Mutating a nanobody against a HicA family toxin

The target is a type II toxin-antitoxin system HicA family toxin from Bacteria candidate phyla.

Target sequence: MSKLPRDVPGDQLIRALARAGWYQNHQVGSHVTLRHNEKPGKKLVIPVHPGRSLKPKILQRILREAELTIERPKELL

Starting nanobody, numbered sequentially: QVQLQESGGGLVQAGGSLRLSCAASGRTYSIAQMGWFRQAPGKEREFVATIIVKIGLTYYTDSVKGRFTISRDNAKNTVYLQMNSLKPDDTAVYYCAAARSVTLETDDEGRYNYWGQGTQVTVSS

Backbone model:
Amino acid sequence: MSKLPRDVPGDQLIRALARAGWYQNHQVGSHVTLRHNEKPGKKLVIPVHPGRSLKPKILQRILREAELTIERPKELL
Amino acid sequence: QVQLQESGGGLVQAGGSLRLSCAASGRTYSIAQMGWFRQAPGKEREFVATIIVKIGLTYYTDSVKGRFTISRDNAKNTVYLQMNSLKPDDTAVYYCAAARSVTLETDDEGRYNYWGQGTQVTVSS
């Protein structure tokens, strides 16, 4: 198989990030803001659209912002 | 500095189930991602499934989606591959692999730093 993961809905990512301590602070429209008690000043903004998955570049950005290190050949964008 | 030990392989009839385990030992705190690969006779080793340890996010190759589930226990030292609805085409040696860093190139063997010795799964008709 090959490339960046597809088929990760925003709500699935929110549930996964909760396991790392990211909780829902508030939501504006389709955008959910997560915060972390041990990371003051940091926030994640997750688009949640029913029936749609996150674009791979958005997923990559959110994981990077959550301080989950992603090692890749030539640096994934 | 990390050792991986697979178990749970064996012979099973088509339509059956098996659960593979991969126990990690050593410096397990350094493991960010774990996965399963398999190699059938005469074929190249291929990606099966992976899990990002800290958040439990999983990815699967298309041919096993809906039939296989990767998971880990609460101690986070052991990863499982529950294999349901097995087919003869699933016959292979299954390898556990672990990465020190999260990678979205989940099927790239070079991203995984540690490998087990493999466990044979044979699915008969």

Every structure and binding effect here comes from a model's predictions, not from measurement.

1. Problem: How does the starting nanobody, the first parent, respond to p.Ile55Leu/p.Tyr59Lys in CDR2? Solution: The pair is predicted to weaken binding. The parent's Ile55 packs on target Ala16, Leu17 and Leu68, while Tyr59 rests on target Pro5. The mutant cannot be placed reliably. Leucine branches differently and lysine has no ring to lay against proline, so either could spoil the fit.

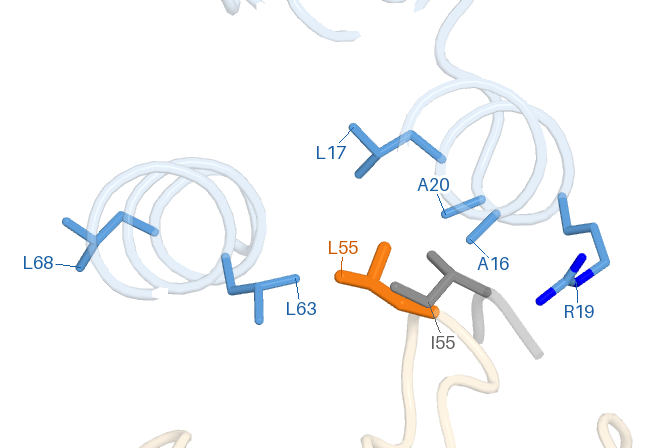
The p.Ile55Leu site near target Ala16, Leu17 and Leu68, with the old side chain gray, the new one orange and target residues blue. The close-ups each come from a single predicted structure, whose polar contacts are dashed; the text counts only contacts that most of the models share.

2. Problem: What follows from p.Leu57Phe in CDR2 with p.Ser101Tyr/p.Leu104Val in CDR3? Solution: This design is less likely to bind, by the model. In the parent, Leu57 meets target Gln12, Ser101 grazes target Thr69 and Glu71, and Leu104 nestles against target Pro5, Gln60, Leu63 and Ile70. No dependable pose remains. Valine may be too short for that largely nonpolar patch, or the added rings too bulky.

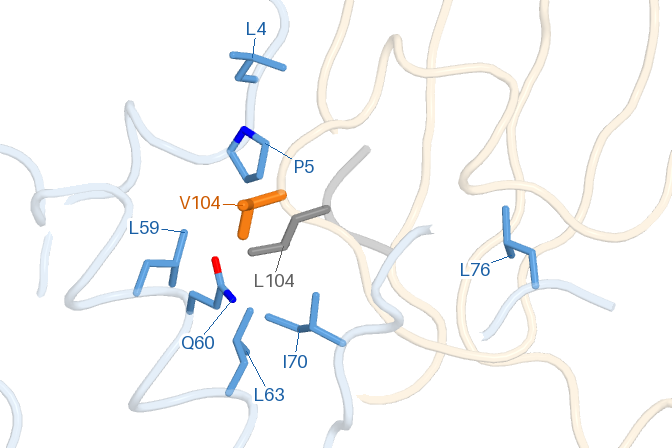
The p.Leu104Val site with target Pro5, Gln60, Leu63 and Ile70.

3. Problem: What does p.Tyr59Gln/p.Arg111Tyr do? Solution: The model predicts weaker binding. Its placement of the nanobody becomes uncertain. The parent's Arg111, in CDR3, only brushes target Glu71, whereas Tyr59 packs on target Pro5. Losing that ring is a plausible cause, though losing arginine's charge could also matter.

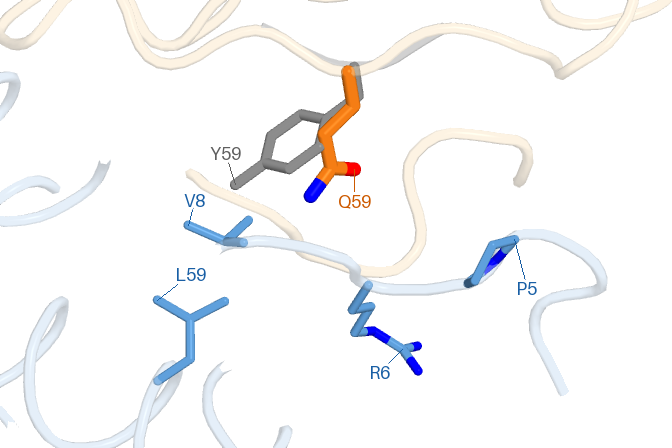
The p.Tyr59Gln site with target Pro5, Arg6 and Val8.

4. Problem: How does p.Leu57Asn/p.Val102Ile compare with the parent? Solution: It is predicted to weaken binding, and the starting design stays. The parent's Val102, in CDR3, packs on target Ile70 and forms backbone hydrogen bonds with target Thr69 and Glu71. The mutant has no trustworthy pose. Extra bulk might disturb that pairing, or polar asparagine might replace Leu57 poorly against target Gln12.

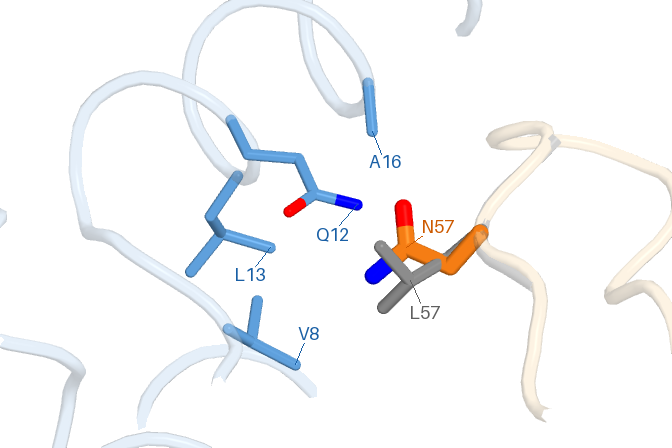
The p.Leu57Asn variant laid onto the earlier design's pose, with target Val8, Gln12 and Ala16.

5. Problem: What is the effect of p.Ala32Gly/p.Lys54Gln/p.Glu105Asp, spread over CDR1, CDR2 and CDR3? Solution: The set is predicted to strengthen binding, and it becomes the parent. Position 32 makes no lasting contact either way, and Gln54 packs on target Leu68 as lysine did. Glu105 had no stable partner, but Asp105 hydrogen-bonds to target Ser2 and the Lys74 backbone, and packs on both and on Pro73. Elsewhere, binder Asp108 gains a salt bridge to target Lys74, Tyr59 reaches target Asp7, and Leu104 reaches target Pro73. The shorter acid may settle CDR3, although its share cannot be separated.

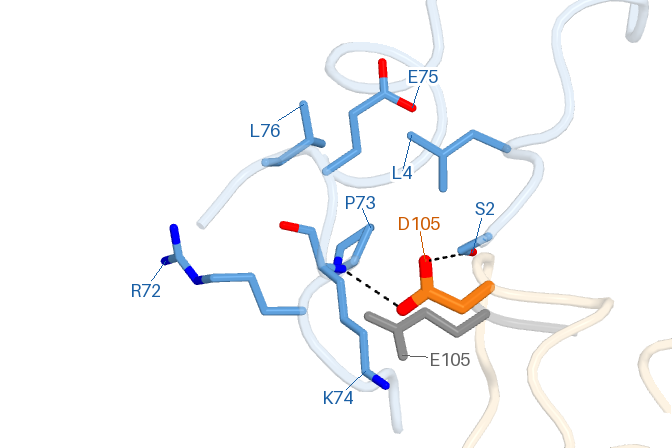
The p.Glu105Asp site with target Ser2, Pro73 and Lys74.

6. Problem: What happens with p.Ile52Val/p.Val102Tyr? Solution: By the model, this design is far less likely to bind. The parent's Ile52, in CDR2, hardly reaches target Leu63, while Val102 lies on target Ile70, its backbone paired with Thr69 and Glu71. The mutant's position is unresolved. A large ring crowding that close approach seems the likelier cause.

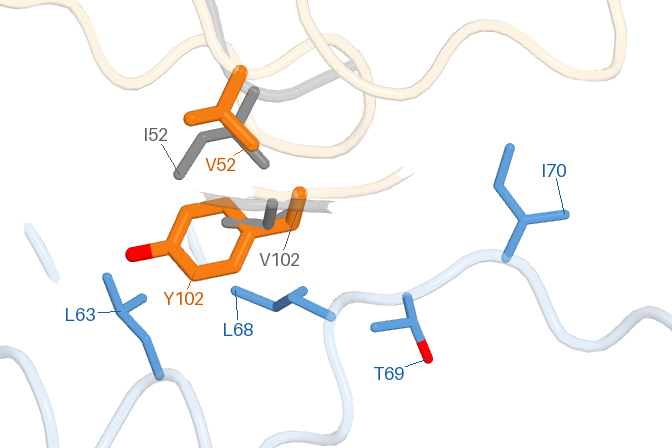
The p.Ile52Val/p.Val102Tyr sites with target Leu63, Thr69 and Ile70.

7. Problem: How does the model judge p.Ser101Ala/p.Asp105Glu? Solution: Predicted binding is about unchanged, so the parent is kept. Ala101 extends serine's packing on target Glu71 to Thr69 and Ile70. Glu105 keeps the hydrogen bond to the target's Lys74 backbone but loses the one to Ser2. Binder Leu104 leaves target Ile70 and Pro73, and Arg111 releases the target's Arg72 backbone. Gains and losses may cancel; either acid can serve in this setting.

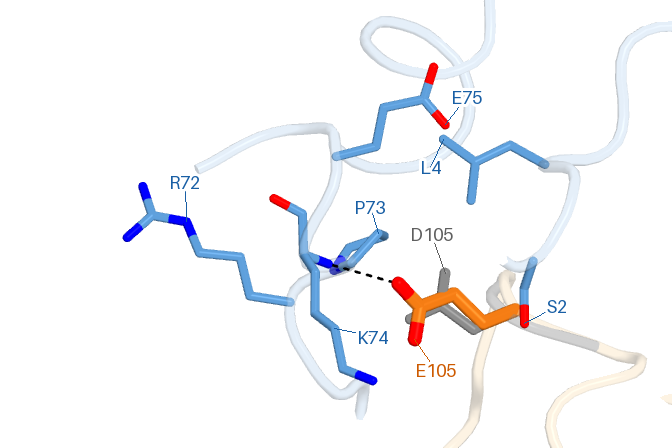
The p.Asp105Glu site with target Ser2, Pro73 and Lys74.

8. Problem: What if the mutations are p.Asp105Glu/p.Arg111Tyr? Solution: Binding is predicted to weaken sharply. In this parent, Arg111 forms a salt bridge with target Glu71 and a hydrogen bond to the Arg72 backbone, despite lying against the like-charged Lys74. The mutant finds no convincing pose. Since Glu105 was tolerated alongside Ala101, suspicion falls on tyrosine, which cannot supply the salt bridge.

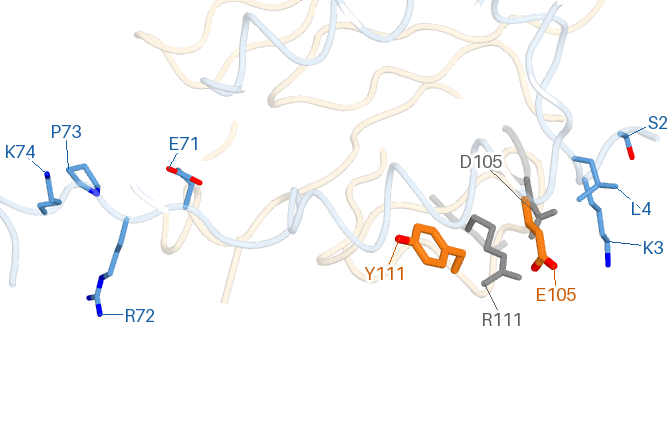
The p.Asp105Glu/p.Arg111Tyr sites with target Ser2, Glu71, Arg72 and Lys74.

9. Problem: What do the neutral amides of p.Asp105Asn/p.Arg111Asn do? Solution: They make the design much less likely to bind, by the model. Asn105 loses its hydrogen bonds and merely packs on target Ser2, while Asn111 holds no steady partner. Binder Val102 and Leu104 gain packing on target Leu68 and Leu63, respectively, but Val102 loses its backbone pairing with target Thr69, Ser101 leaves target Glu71, and Tyr59 leaves target Asp7. The added packing apparently cannot replace the polar network.

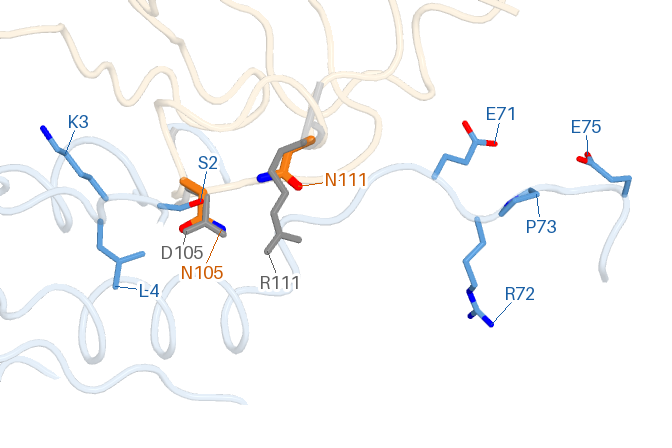
The p.Asp105Asn/p.Arg111Asn sites with target Ser2, Glu71 and Arg72.

10. Problem: How does p.Asp105Glu/p.Arg111Phe fare? Solution: A large loss of binding is predicted. The model cannot seat the nanobody with any certainty. Phenylalanine offers neither a charge for target Glu71 nor a side-chain donor for the Arg72 backbone. This again suggests that Arg111 matters in this parent, though it never changes alone.

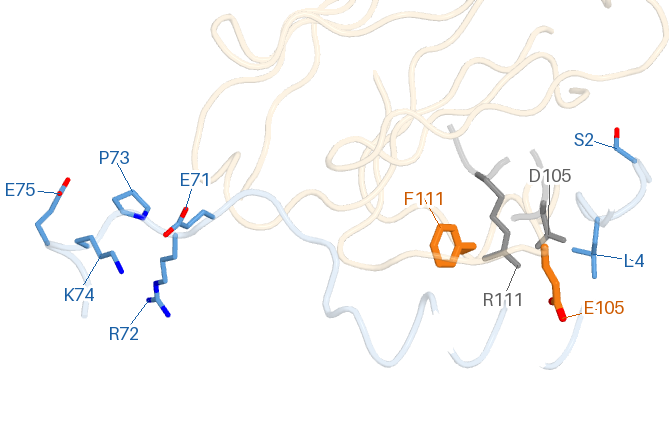
The p.Asp105Glu/p.Arg111Phe sites with target Ser2, Glu71, Arg72 and Lys74.

11. Problem: What comes of p.Ile55Thr/p.Ser101Gly/p.Asp108Thr? Solution: These mutations are predicted to weaken binding greatly. No clear pose emerges. Threonine brings a hydroxyl to where Ile55 met nonpolar target Ala16, Leu17 and Leu68. Glycine removes the side chain that lay on target Glu71, and Thr108 lacks the charge that paired with target Lys74. Any of these could contribute.

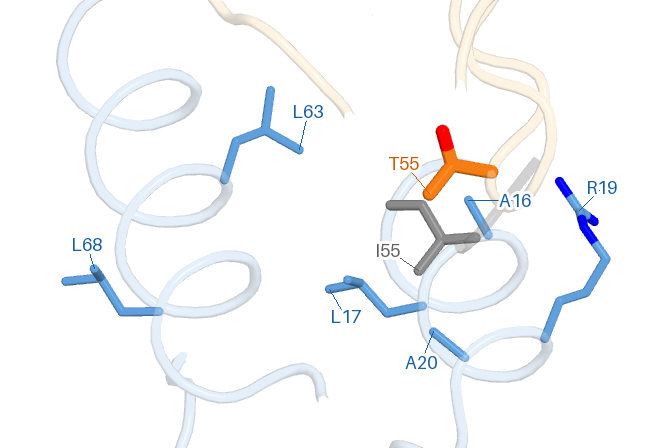
The p.Ile55Thr site with target Ala16, Leu17 and Leu68.

12. Problem: How does p.Val102Leu/p.Thr103Arg/p.Asp105Pro, all in CDR3, affect the design? Solution: The model finds it far less likely to bind. The parent's Thr103 has no regular partner, but Val102 pairs with the target's backbone and Asp105 bonds to target Ser2 and Lys74. The mutant's docking is uncertain. Proline removes the acid and restricts the backbone, which, with two larger residues nearby, may reshape the loop.

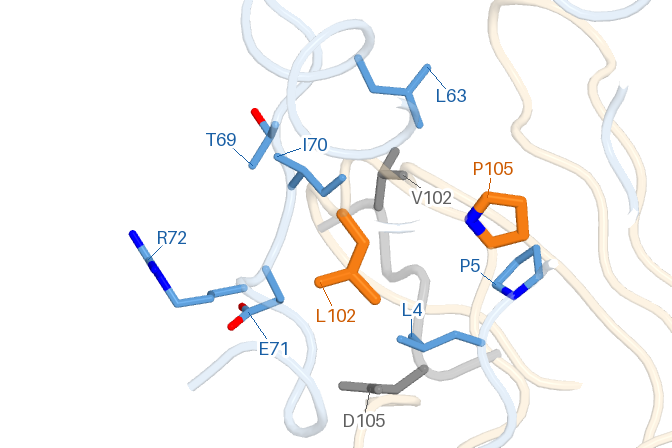
The p.Val102Leu/p.Asp105Pro variant laid onto the earlier design's pose, with target Thr69, Ile70 and Glu71.

13. Problem: What is expected of p.Leu104Lys/p.Asp105Gln/p.Arg111Asn? Solution: Predicted binding falls steeply. The parent's Leu104 sits among target Pro5, Leu59, Gln60, Ile70 and Pro73, a mostly oily setting where lysine's charge would probably be costly. The other mutations neutralize the residues that bond to target Ser2 and Glu71. With no reliable mutant pose, these effects cannot be told apart.

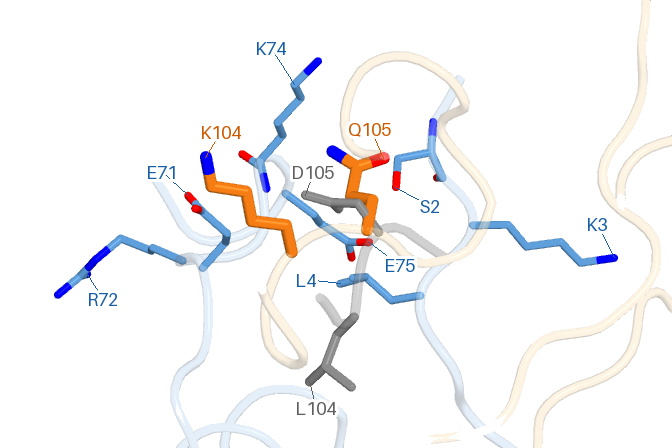
The p.Leu104Lys/p.Asp105Gln variant laid onto the earlier design's pose, with target Ser2, Leu4 and Lys74.

14. Problem: What does p.Gly56Glu/p.Tyr59Phe do in CDR2? Solution: The pair is predicted to strengthen binding greatly, and this design becomes the parent. Gly56 only skimmed target Arg19, whereas Glu56 packs against it and forms a salt bridge. Phe59 keeps the ring on target Pro5 and trades contact with Asp7 for Val8. An acid facing arginine and a hydroxyl-free ring on a nonpolar patch both make chemical sense, but neither is tested alone.

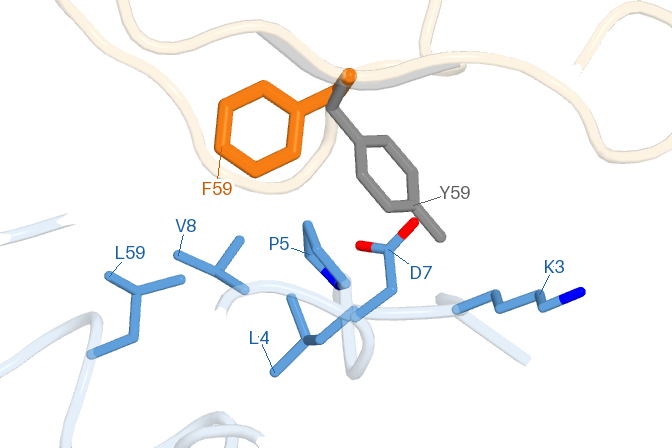
The p.Tyr59Phe site with target Pro5, Asp7 and Val8.

15. Problem: What results from p.Arg27Met/p.Ser30Arg/p.Phe59Asp? Solution: The design is much less likely to bind, by the model. The parent's Arg27 and Ser30, in CDR1, make no sustained contact, while Phe59 covers target Pro5 and Val8. The mutant has no settled pose. A small acid on that nonpolar surface is the likeliest culprit, consistent with the earlier designs carrying lysine or glutamine there.

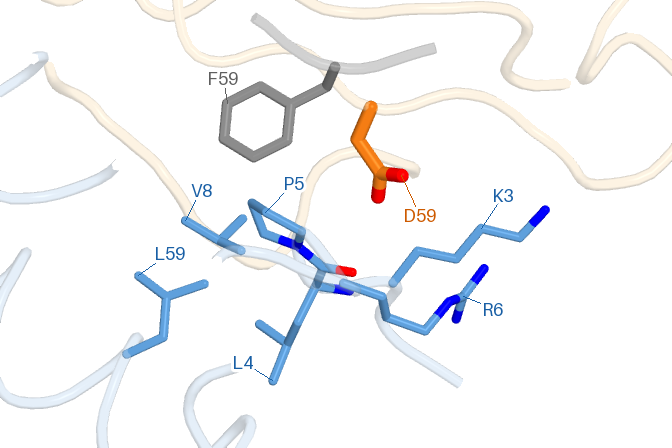
The p.Phe59Asp site with target Pro5 and Val8.

16. Problem: How does p.Tyr29Lys/p.Leu57Gly/p.Val102Leu compare with the parent? Solution: It is predicted to weaken binding substantially, so the parent stands. Tyr29, in CDR1, has no stable target contact, and Val102 now only grazes target Thr69, but Leu57 packs on target Val8, Gln12 and Ala16. The model cannot place the mutant confidently. Glycine would strip away that packing, though the other mutations may also disturb the loops.

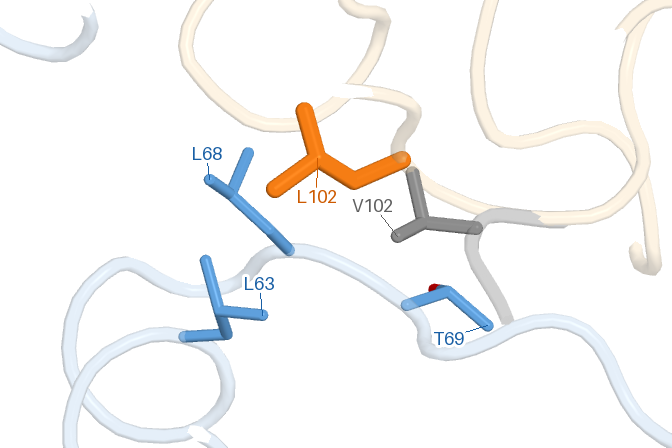
The p.Val102Leu site with target Leu63, Leu68 and Thr69.

The best design is number 14, which carries p.Ala32Gly/p.Lys54Gln/p.Gly56Glu/p.Tyr59Phe/p.Glu105Asp. By the model, it is far more likely to bind than the start, and its interface is confidently predicted.

Final sequence: QVQLQESGGGLVQAGGSLRLSCAASGRTYSIGQMGWFRQAPGKEREFVATIIVQIELTFYTDSVKGRFTISRDNAKNTVYLQMNSLKPDDTAVYYCAAARSVTLDTDDEGRYNYWGQGTQVTVSS

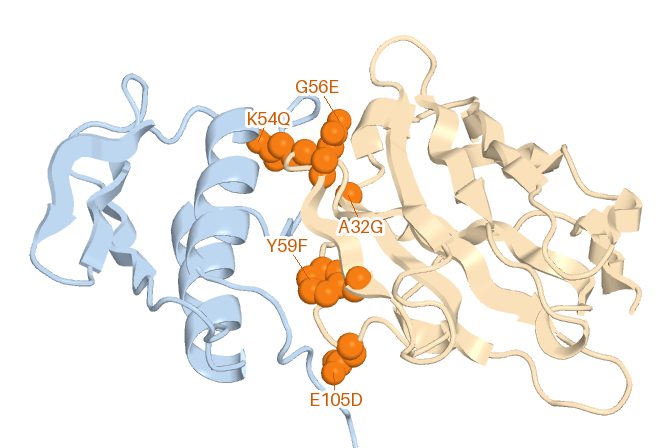
The whole final complex, with the target pale blue, the binder pale orange and side chains that differ from the start as orange spheres.

For this target, the predictions favor a nonpolar core with complementary charges around it. In CDR2, they favor Ile55 on target Ala16, Leu17 and Leu68, Leu57 on target Val8, Gln12 and Ala16, and an aromatic ring at 59 on target Pro5 and Val8. Binder Gln54 adds packing on target Ala20 and Leu68. In CDR3, Leu104 covers target Pro5, Leu59, Gln60 and Leu63.

The favored polar pairs are binder Glu56 with target Arg19, binder Asp105 with target Ser2, and framework Asp62 and Lys65 with target Lys3 and Asp7, respectively. Keeping Val102 and Arg111 also looks prudent, since every design replacing either is predicted to bind less well, although neither is a main contact in the final complex.

The predictions disfavor polar, charged or shrunken side chains at binder positions 55, 57, 59 and 104, extra bulk at 102, and loss of the acid at 105. Even the nonpolar swaps to Leu55 and Phe57 appear only in designs with weaker predicted binding. Because every design changes several residues, these preferences are inferences rather than isolated effects.